# Mutating a minibinder against an Acb2/Tad1 hairpin domain

The binder covered a mostly helical surface of an Acb2/Tad1 hairpin domain-containing protein from Alphaproteobacteria, where nonpolar patches lay among arginines, glutamines and glutamates. All structures here were computed, and every effect on binding is a prediction drawn from them, not a measurement.

Target sequence: MAEHQGLPVAGYRPQSDDKVALVNRNKEMEERVLRLLDDLAATAAPGVVDQRWYAIGRAHIEQGFMAVNRAIFQPARVALPAEEK

Starting binder, 75 residues in three helices: SEEARRQIIYLLRQILRVEIRLVRAYRSGGSDEEIDRLSAESTRLIDQAFDVAEEAGVDGVFKILTEIFDYARNQ

Here is the predicted structure of the unmutated complex.
Amino acid sequence: MAEHQGLPVAGYRPQSDDKVALVNRNKEMEERVLRLLDDLAATAAPGVVDQRWYAIGRAHIEQGFMAVNRAIFQPARVALPAEEK
Amino acid sequence: SEEARRQIIYLLRQILRVEIRLVRAYRSGGSDEEIDRLSAESTRLIDQAFDVAEEAGVDGVFKILTEIFDYARNQ
Repeated sequence: MAEHQGLPVAGYRPQSDDKVALVNRNKEMEERVLRLLDDLAATAAPGVVDQRWYAIGRAHIEQGFMAVNRAIFQPARVALPAEEK
Repeated sequence: SEEARRQIIYLLRQILRVEIRLVRAYRSGGSDEEIDRLSAESTRLIDQAFDVAEEAGVDGVFKILTEIFDYARNQ
């Protein structure tokens, strides 16, 4: 059962093999996208790539992968101490 | 200038702190509101760092930001 594969972060619940496989594929694709971005930055002639928008875009792409993986894992929400009724 | 370099270093440190918190919020039970706030703050700080660097003619912000993002992602 995939549930014995470890618990990487706080808020993690045991996950099925299907969810782990999907997230691992996403992480592999993320690495490929980041390498594409690295190549873009390394090979483009000066001034062809706006560095500000590249940096913002790279941050957003990483956030996009984290968001999709969060949608798959569905971590439990943390209870707020001050909100007990 | 030295002032501009100090400002840029300060902004980069704040980006690092925000990015680490953002990664943690995404990967744990961070609230939607916290994630939205941290994401907006990260973009604002990145934009500020480039504004200061462009006015001062300082290179290197881009490379350091890439290192910050890689570091935070691996936490």

In the starting model, the binder's first helix lay against target Q63, M66 and A67, and the backbone around its end hydrogen-bonded to target R70. The second helix met target R52, and the third ran past target Y54, R58 and E62. In each round, a script mutated the current lead, initially this starting design, and the result was compared with that lead.

## Round 1: T to A at position 66

Binder T66, in the third helix, only grazed target R58. Changing it to A left an equally good binder by prediction, and the current lead stayed. A66 rested against R58, while binder F69 lost contact with target A55. The threonine's hydroxyl apparently contributed little.

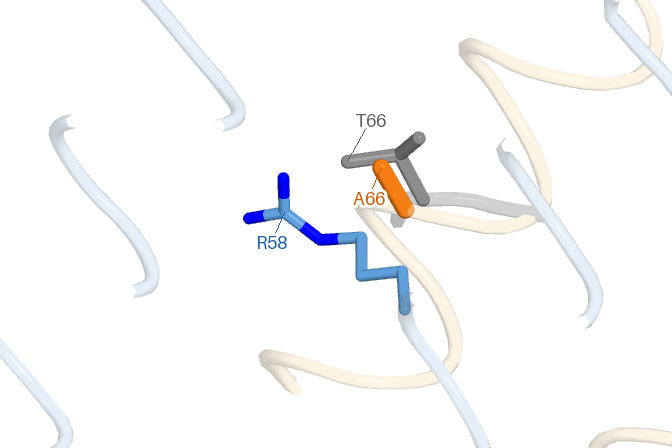
T to A at binder position 66 beside target R58, with the old side chain in gray, the new one in orange and the target in blue. In every panel, a dashed line is a polar contact in that particular model; some don't hold up in repeat predictions, and the text doesn't count them.

## Round 2: V to I at position 23, T to Y at position 66

Binder V23, in the first helix, leaned on target M66, and binder T66 brushed target R58. The double mutant was classed as affinity-reducing in the prediction and was set aside. It could not be placed reliably on the target. Both mutations added bulk, so crowding was possible, but neither could be singled out.

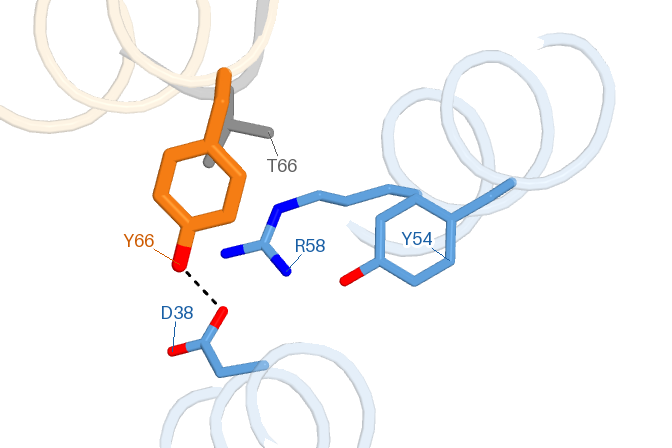
T to Y at binder position 66, with target D38, Y54 and R58.

## Round 3: F to Y at position 50, R to H at position 73

Binder F50, in the second helix, lay across target Q51, R52 and A55. Binder R73, in the third, touched target L34 and formed a salt bridge with target E62. Following both mutations, the complex was predicted to be far less stable, and they were dropped. No dependable binding geometry emerged. Histidine, shorter and mostly neutral, would probably replace the salt bridge poorly, though the added hydroxyl at position 50 may also have mattered.

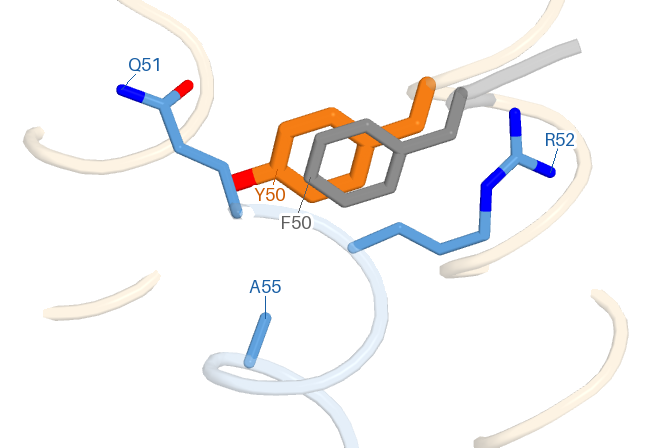
F to Y at binder position 50, with target Q51, R52 and A55.

## Round 4: E to Y at position 19

Binder E19, in the first helix, had no lasting contact with the target. With Y in its place, affinity was expected to increase, and this design became the current lead. Y19 lay against target A59 and hydrogen-bonded to both the A59 backbone and target E62. Tyrosine probably suited the spot by pairing a ring that covered the small alanine with a hydroxyl that reached polar partners. The mutation also removed a negative charge near E62.

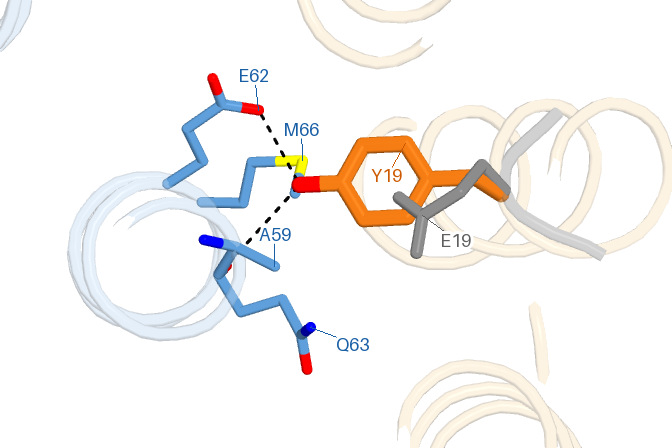
E to Y at binder position 19, with target A59, E62, Q63 and M66.

## Round 5: S to W at position 31, F to N at position 50

Binder S31, in a loop, made no regular target contact, whereas binder F50 covered target Q51, R52 and A55. These mutations left a far weaker predicted binder and were not kept. W31 just skimmed target R77, and N50 retained only R52. Binder D47 lost its backbone hydrogen bond to R52, although binder T66 settled against target R58. Trading a broad ring for a small polar group was the likelier cause, but the pair was not separated.

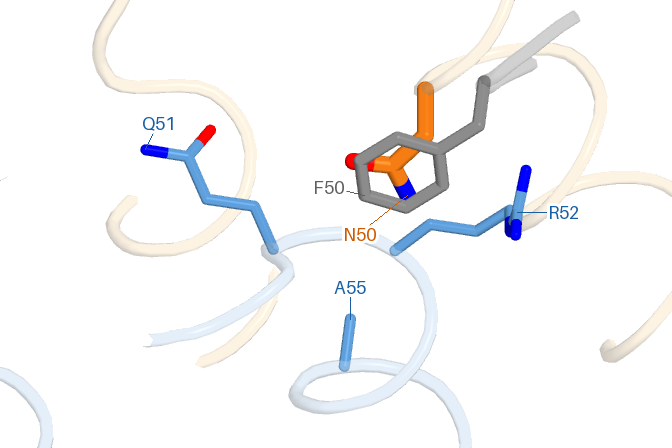
F to N at binder position 50, with target Q51, R52 and A55.

## Round 6: Y to M at position 26, D to Y at position 59

Binder Y26, in the first helix, rested on target Q63, M66 and A67, with a backbone hydrogen bond to target R70. Binder D59 sat in a loop without a persistent target partner. The prediction classed this mutant as affinity-reducing, so the current lead stood. M26 kept the same partners and Y59 gained none, leaving the decline unexplained by the contacts.

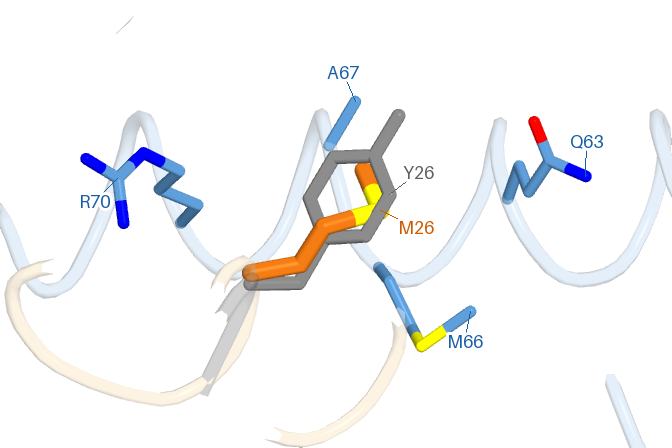
Y to M at binder position 26, with target Q63, M66, A67 and R70.

## Round 7: F to I at position 50

Binder F50 spanned target Q51, R52 and A55. After its replacement by I, the modelled complex was less stable, and the mutation was discarded. I50 reached only R52. Binder F69 also lost target A55, while binder T66 gained firmer contact with target R58. Because this mutation came alone, it suggested that nonpolar character was not enough here and that the flat ring's reach mattered.

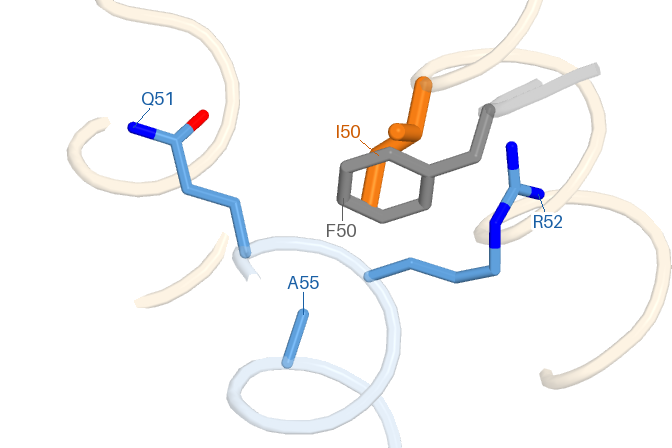
F to I at binder position 50, with target Q51, R52 and A55.

## Round 8: D to P at position 47, F to Y at position 69

Binder D47, in the second helix, held target R52 through a salt bridge and a backbone hydrogen bond. Binder F69, in the third, covered target A55, R58 and A59. With both mutated, affinity was expected to fall sharply, and neither mutation was retained.

P47 touched target R52 and I56 but lost the polar links. Y69 lay instead against target E30, L34, E62 and M66, hydrogen-bonding to E30. Binder Y19 moved from target A59 to M66, binder Y26 exchanged its packing with target Q63 for R70, and binder S42 hydrogen-bonded to Q63. The interface seemed to have shifted, perhaps because proline distorted the helix or because the new hydroxyl fitted poorly beside the alanines.

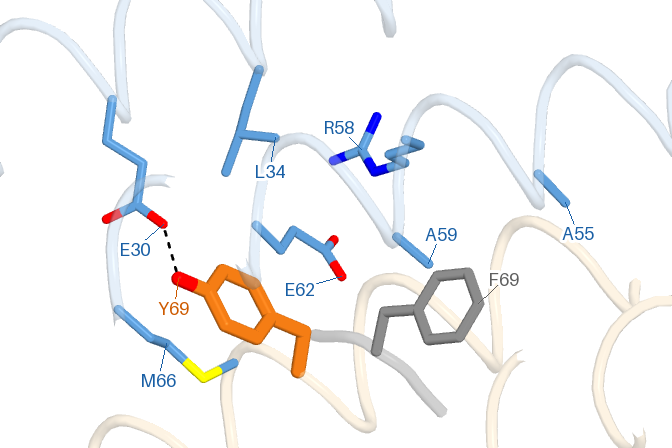
F to Y at binder position 69, with target E30, L34, A55, R58, A59, E62 and M66.

## Round 9: F to L at position 50, F to Y at position 69

Binder F50 met target Q51, R52 and A55, and binder F69 met A55, R58 and A59. Mutating both left a much weaker binder in the prediction, and the current lead was unchanged. The model gave no trustworthy arrangement of the complex. Disturbing both rings around A55 may have undermined that patch, though their shares were unknown.

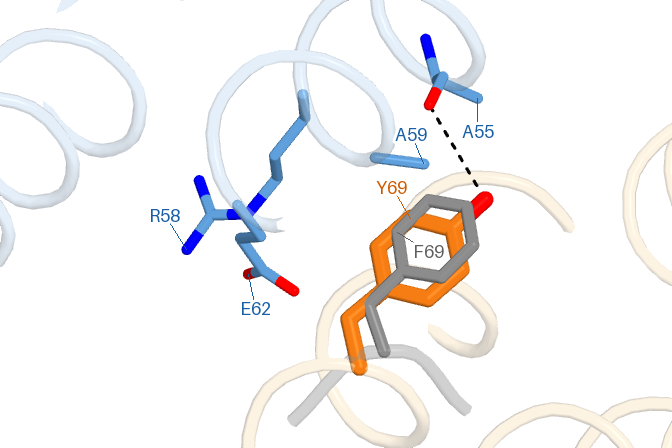
F to Y at binder position 69, with target A55, R58, A59 and E62.

## Round 10: D to M at position 47, T to I at position 66

Binder D47 had its salt bridge and backbone hydrogen bond to target R52, and binder T66 lightly touched target Y54 and R58. This mutant's predicted class was affinity-enhancing, and it became the current lead.

M47 gave up the salt bridge but kept the backbone bond and spread over target R52, W53 and I56. I66 sat against Y54 and R58, and binder I46 gained contact with I56. Added nonpolar burial probably outweighed the lost charge pair, especially as binder D51 and E54 still paired with R52. The gain could not be assigned to either mutation alone.

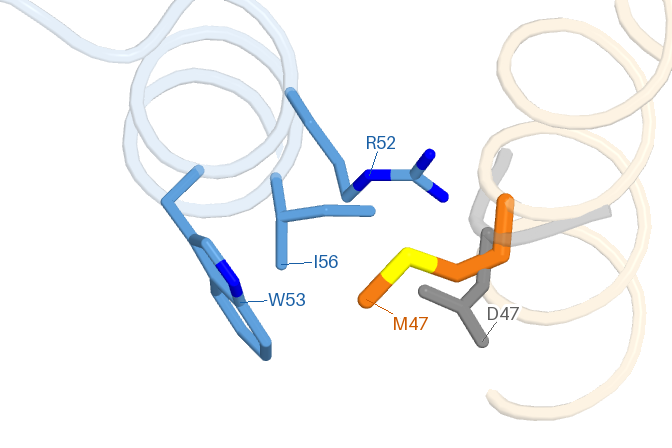
D to M at binder position 47, with target R52, W53 and I56.

## Round 11: E to D at position 54

Binder E54, in the second helix, formed a salt bridge with target R52. Following its shortening to D, the complex was computed to be about equally stable, and the current lead kept E54. D54 made the same bridge, probably because the flexible arginine could reach either acid.

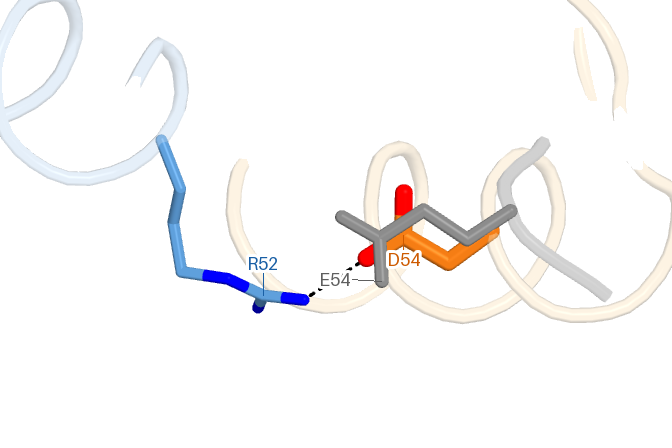
E to D at binder position 54, with target R52.

## Round 12: A to G at position 25, I to K at position 46

Binder A25, in the first helix, hydrogen-bonded through its backbone to target R70. Binder I46, in the second, touched target I56. With these mutations, affinity was expected to decrease greatly, and both were rejected. G25 and K46 kept the same partners, so the contacts offered no explanation. Glycine may have loosened the helix, or lysine's charge may have been costly beside nonpolar I56.

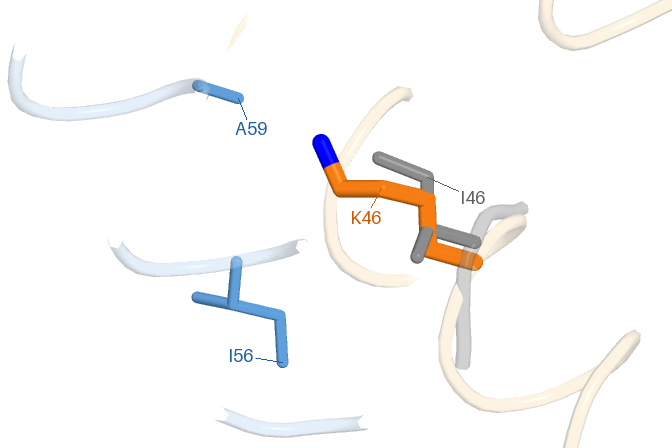
I to K at binder position 46, with target I56 and A59.

## Round 13: R to N at position 27, F to L at position 62

Binder R27, at the end of the first helix, grazed target P75. Binder F62, in the third, lay against target Q51 and Y54. The mutations left a stronger predicted binder, which became the current lead.

N27 only brushed target Y12 and M66, while L62 kept Q51 and Y54 and added target A55. Binder R73 also no longer sat close to the like-charged target R58. A snugger leucine or reduced charge repulsion could have helped, but the mutations were not tested apart.

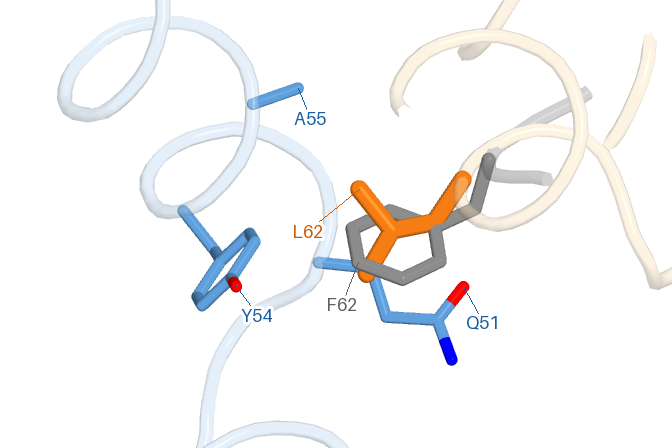
F to L at binder position 62, with target Q51, Y54 and A55.

## Round 14: Y to M at position 19, R to L at position 73

Binder Y19 covered target A59 and hydrogen-bonded to its backbone and to target E62. Binder R73 touched target L34 and made a salt bridge with E62. The mutant was predicted to be affinity-reducing and was not carried forward. M19 had no stable target contact, and L73 lay against E62 and target M66 without a salt bridge. Both mutations removed polar links to E62, a plausible shared cause.

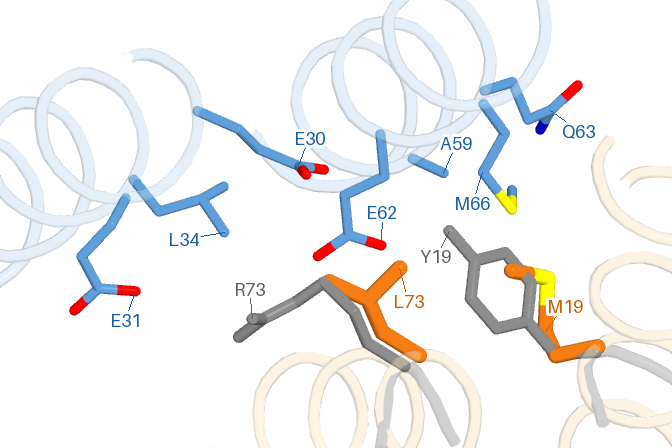
Y to M at binder position 19 and R to L at position 73, with target E30, E31, L34, A59, E62, Q63 and M66.

## Round 15: G to L at position 30, F to Y at position 50

Binder G30, in a loop, made a backbone hydrogen bond to target R70, and binder F50 lay over target Q51, R52 and A55. After both mutations, the predicted complex was less stable, so the current lead remained. L30 kept the backbone bond and binder T43 gained a hydrogen bond to target H60, but Y50 lost A55. The hydroxyl may have displaced the ring, or leucine may have strained a loop suited to glycine.

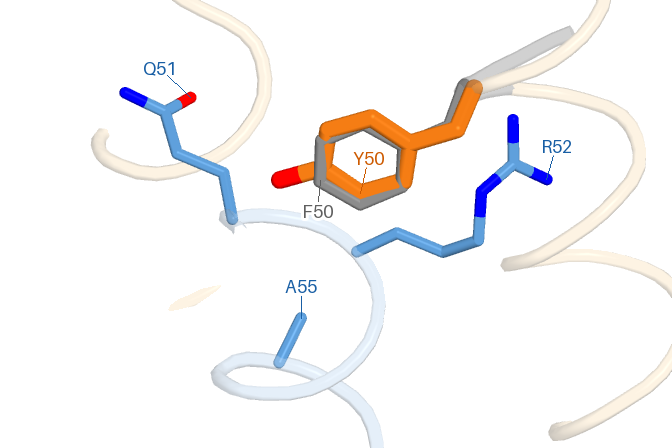
F to Y at binder position 50, with target Q51, R52 and A55.

## Round 16: S to Y at position 42, M to I at position 47

Binder S42, in the second helix, made glancing contact with target Q63. Binder M47 covered target R52, W53 and I56 and had a backbone hydrogen bond to R52. With both replaced, affinity was expected to drop steeply, and the design was set aside.

I47 kept only I56, which binder I46 lost. Y42 lay against target A59, while binder Y19 left A59 for target M66 and binder Y26 gained a hydrogen bond to Q63. The new tyrosine may have crowded out Y19, and isoleucine probably lacked methionine's reach.

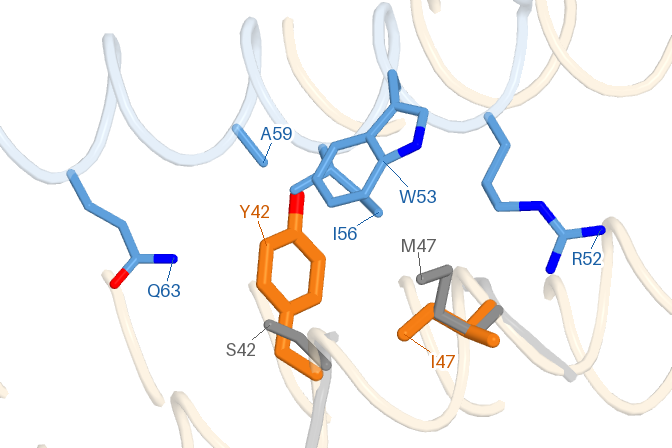
S to Y at binder position 42 and M to I at position 47, with target R52, W53, I56, A59 and Q63.

## The final design

The best design came from round 13. It carried E to Y at position 19, R to N at 27, D to M at 47, F to L at 62 and T to I at 66. It was predicted to bind far better than the start, with a confidently modelled interface.

Final sequence: SEEARRQIIYLLRQILRVYIRLVRAYNSGGSDEEIDRLSAESTRLIMQAFDVAEEAGVDGVLKILIEIFDYARNQ

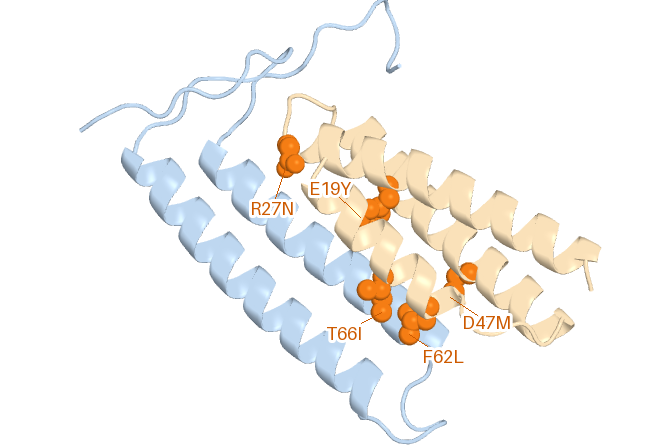
The whole final complex, with the target in pale blue, the binder in pale orange and the side chains that differ from the start as orange spheres.

## What this target wants from a binder

The predictions favored nonpolar coverage of the target helix from Q51 to A59. Binder F50 and F69 flanked target A55, and every design that replaced either fared worse, though only F to I at position 50 was tested alone. Long, flexible M47 and nonpolar I46 covered the area around target I56, while medium-sized aliphatic L62 and I66 met target Y54. Support for these last residues came from paired mutations.

The clearest single predicted gain was tyrosine at binder position 19, with its ring and hydrogen bonds at target A59 and E62. The favored designs also kept binder R73 paired with target E62, and acids at binder positions 51 and 54 facing target R52, with D or E serving at 54. Binder L22, V23 and Y26 covered target Q63, M66 and A67, while the backbone from binder A25 to G30 held target R70.

The predictions argued against shrinking F50 or adding a hydroxyl to either F50 or F69. With less certainty, they also disfavored proline or glycine in the contacting helices, a charge at binder position 46, loss of the arginine at 73, and tyrosine at 42 or 66.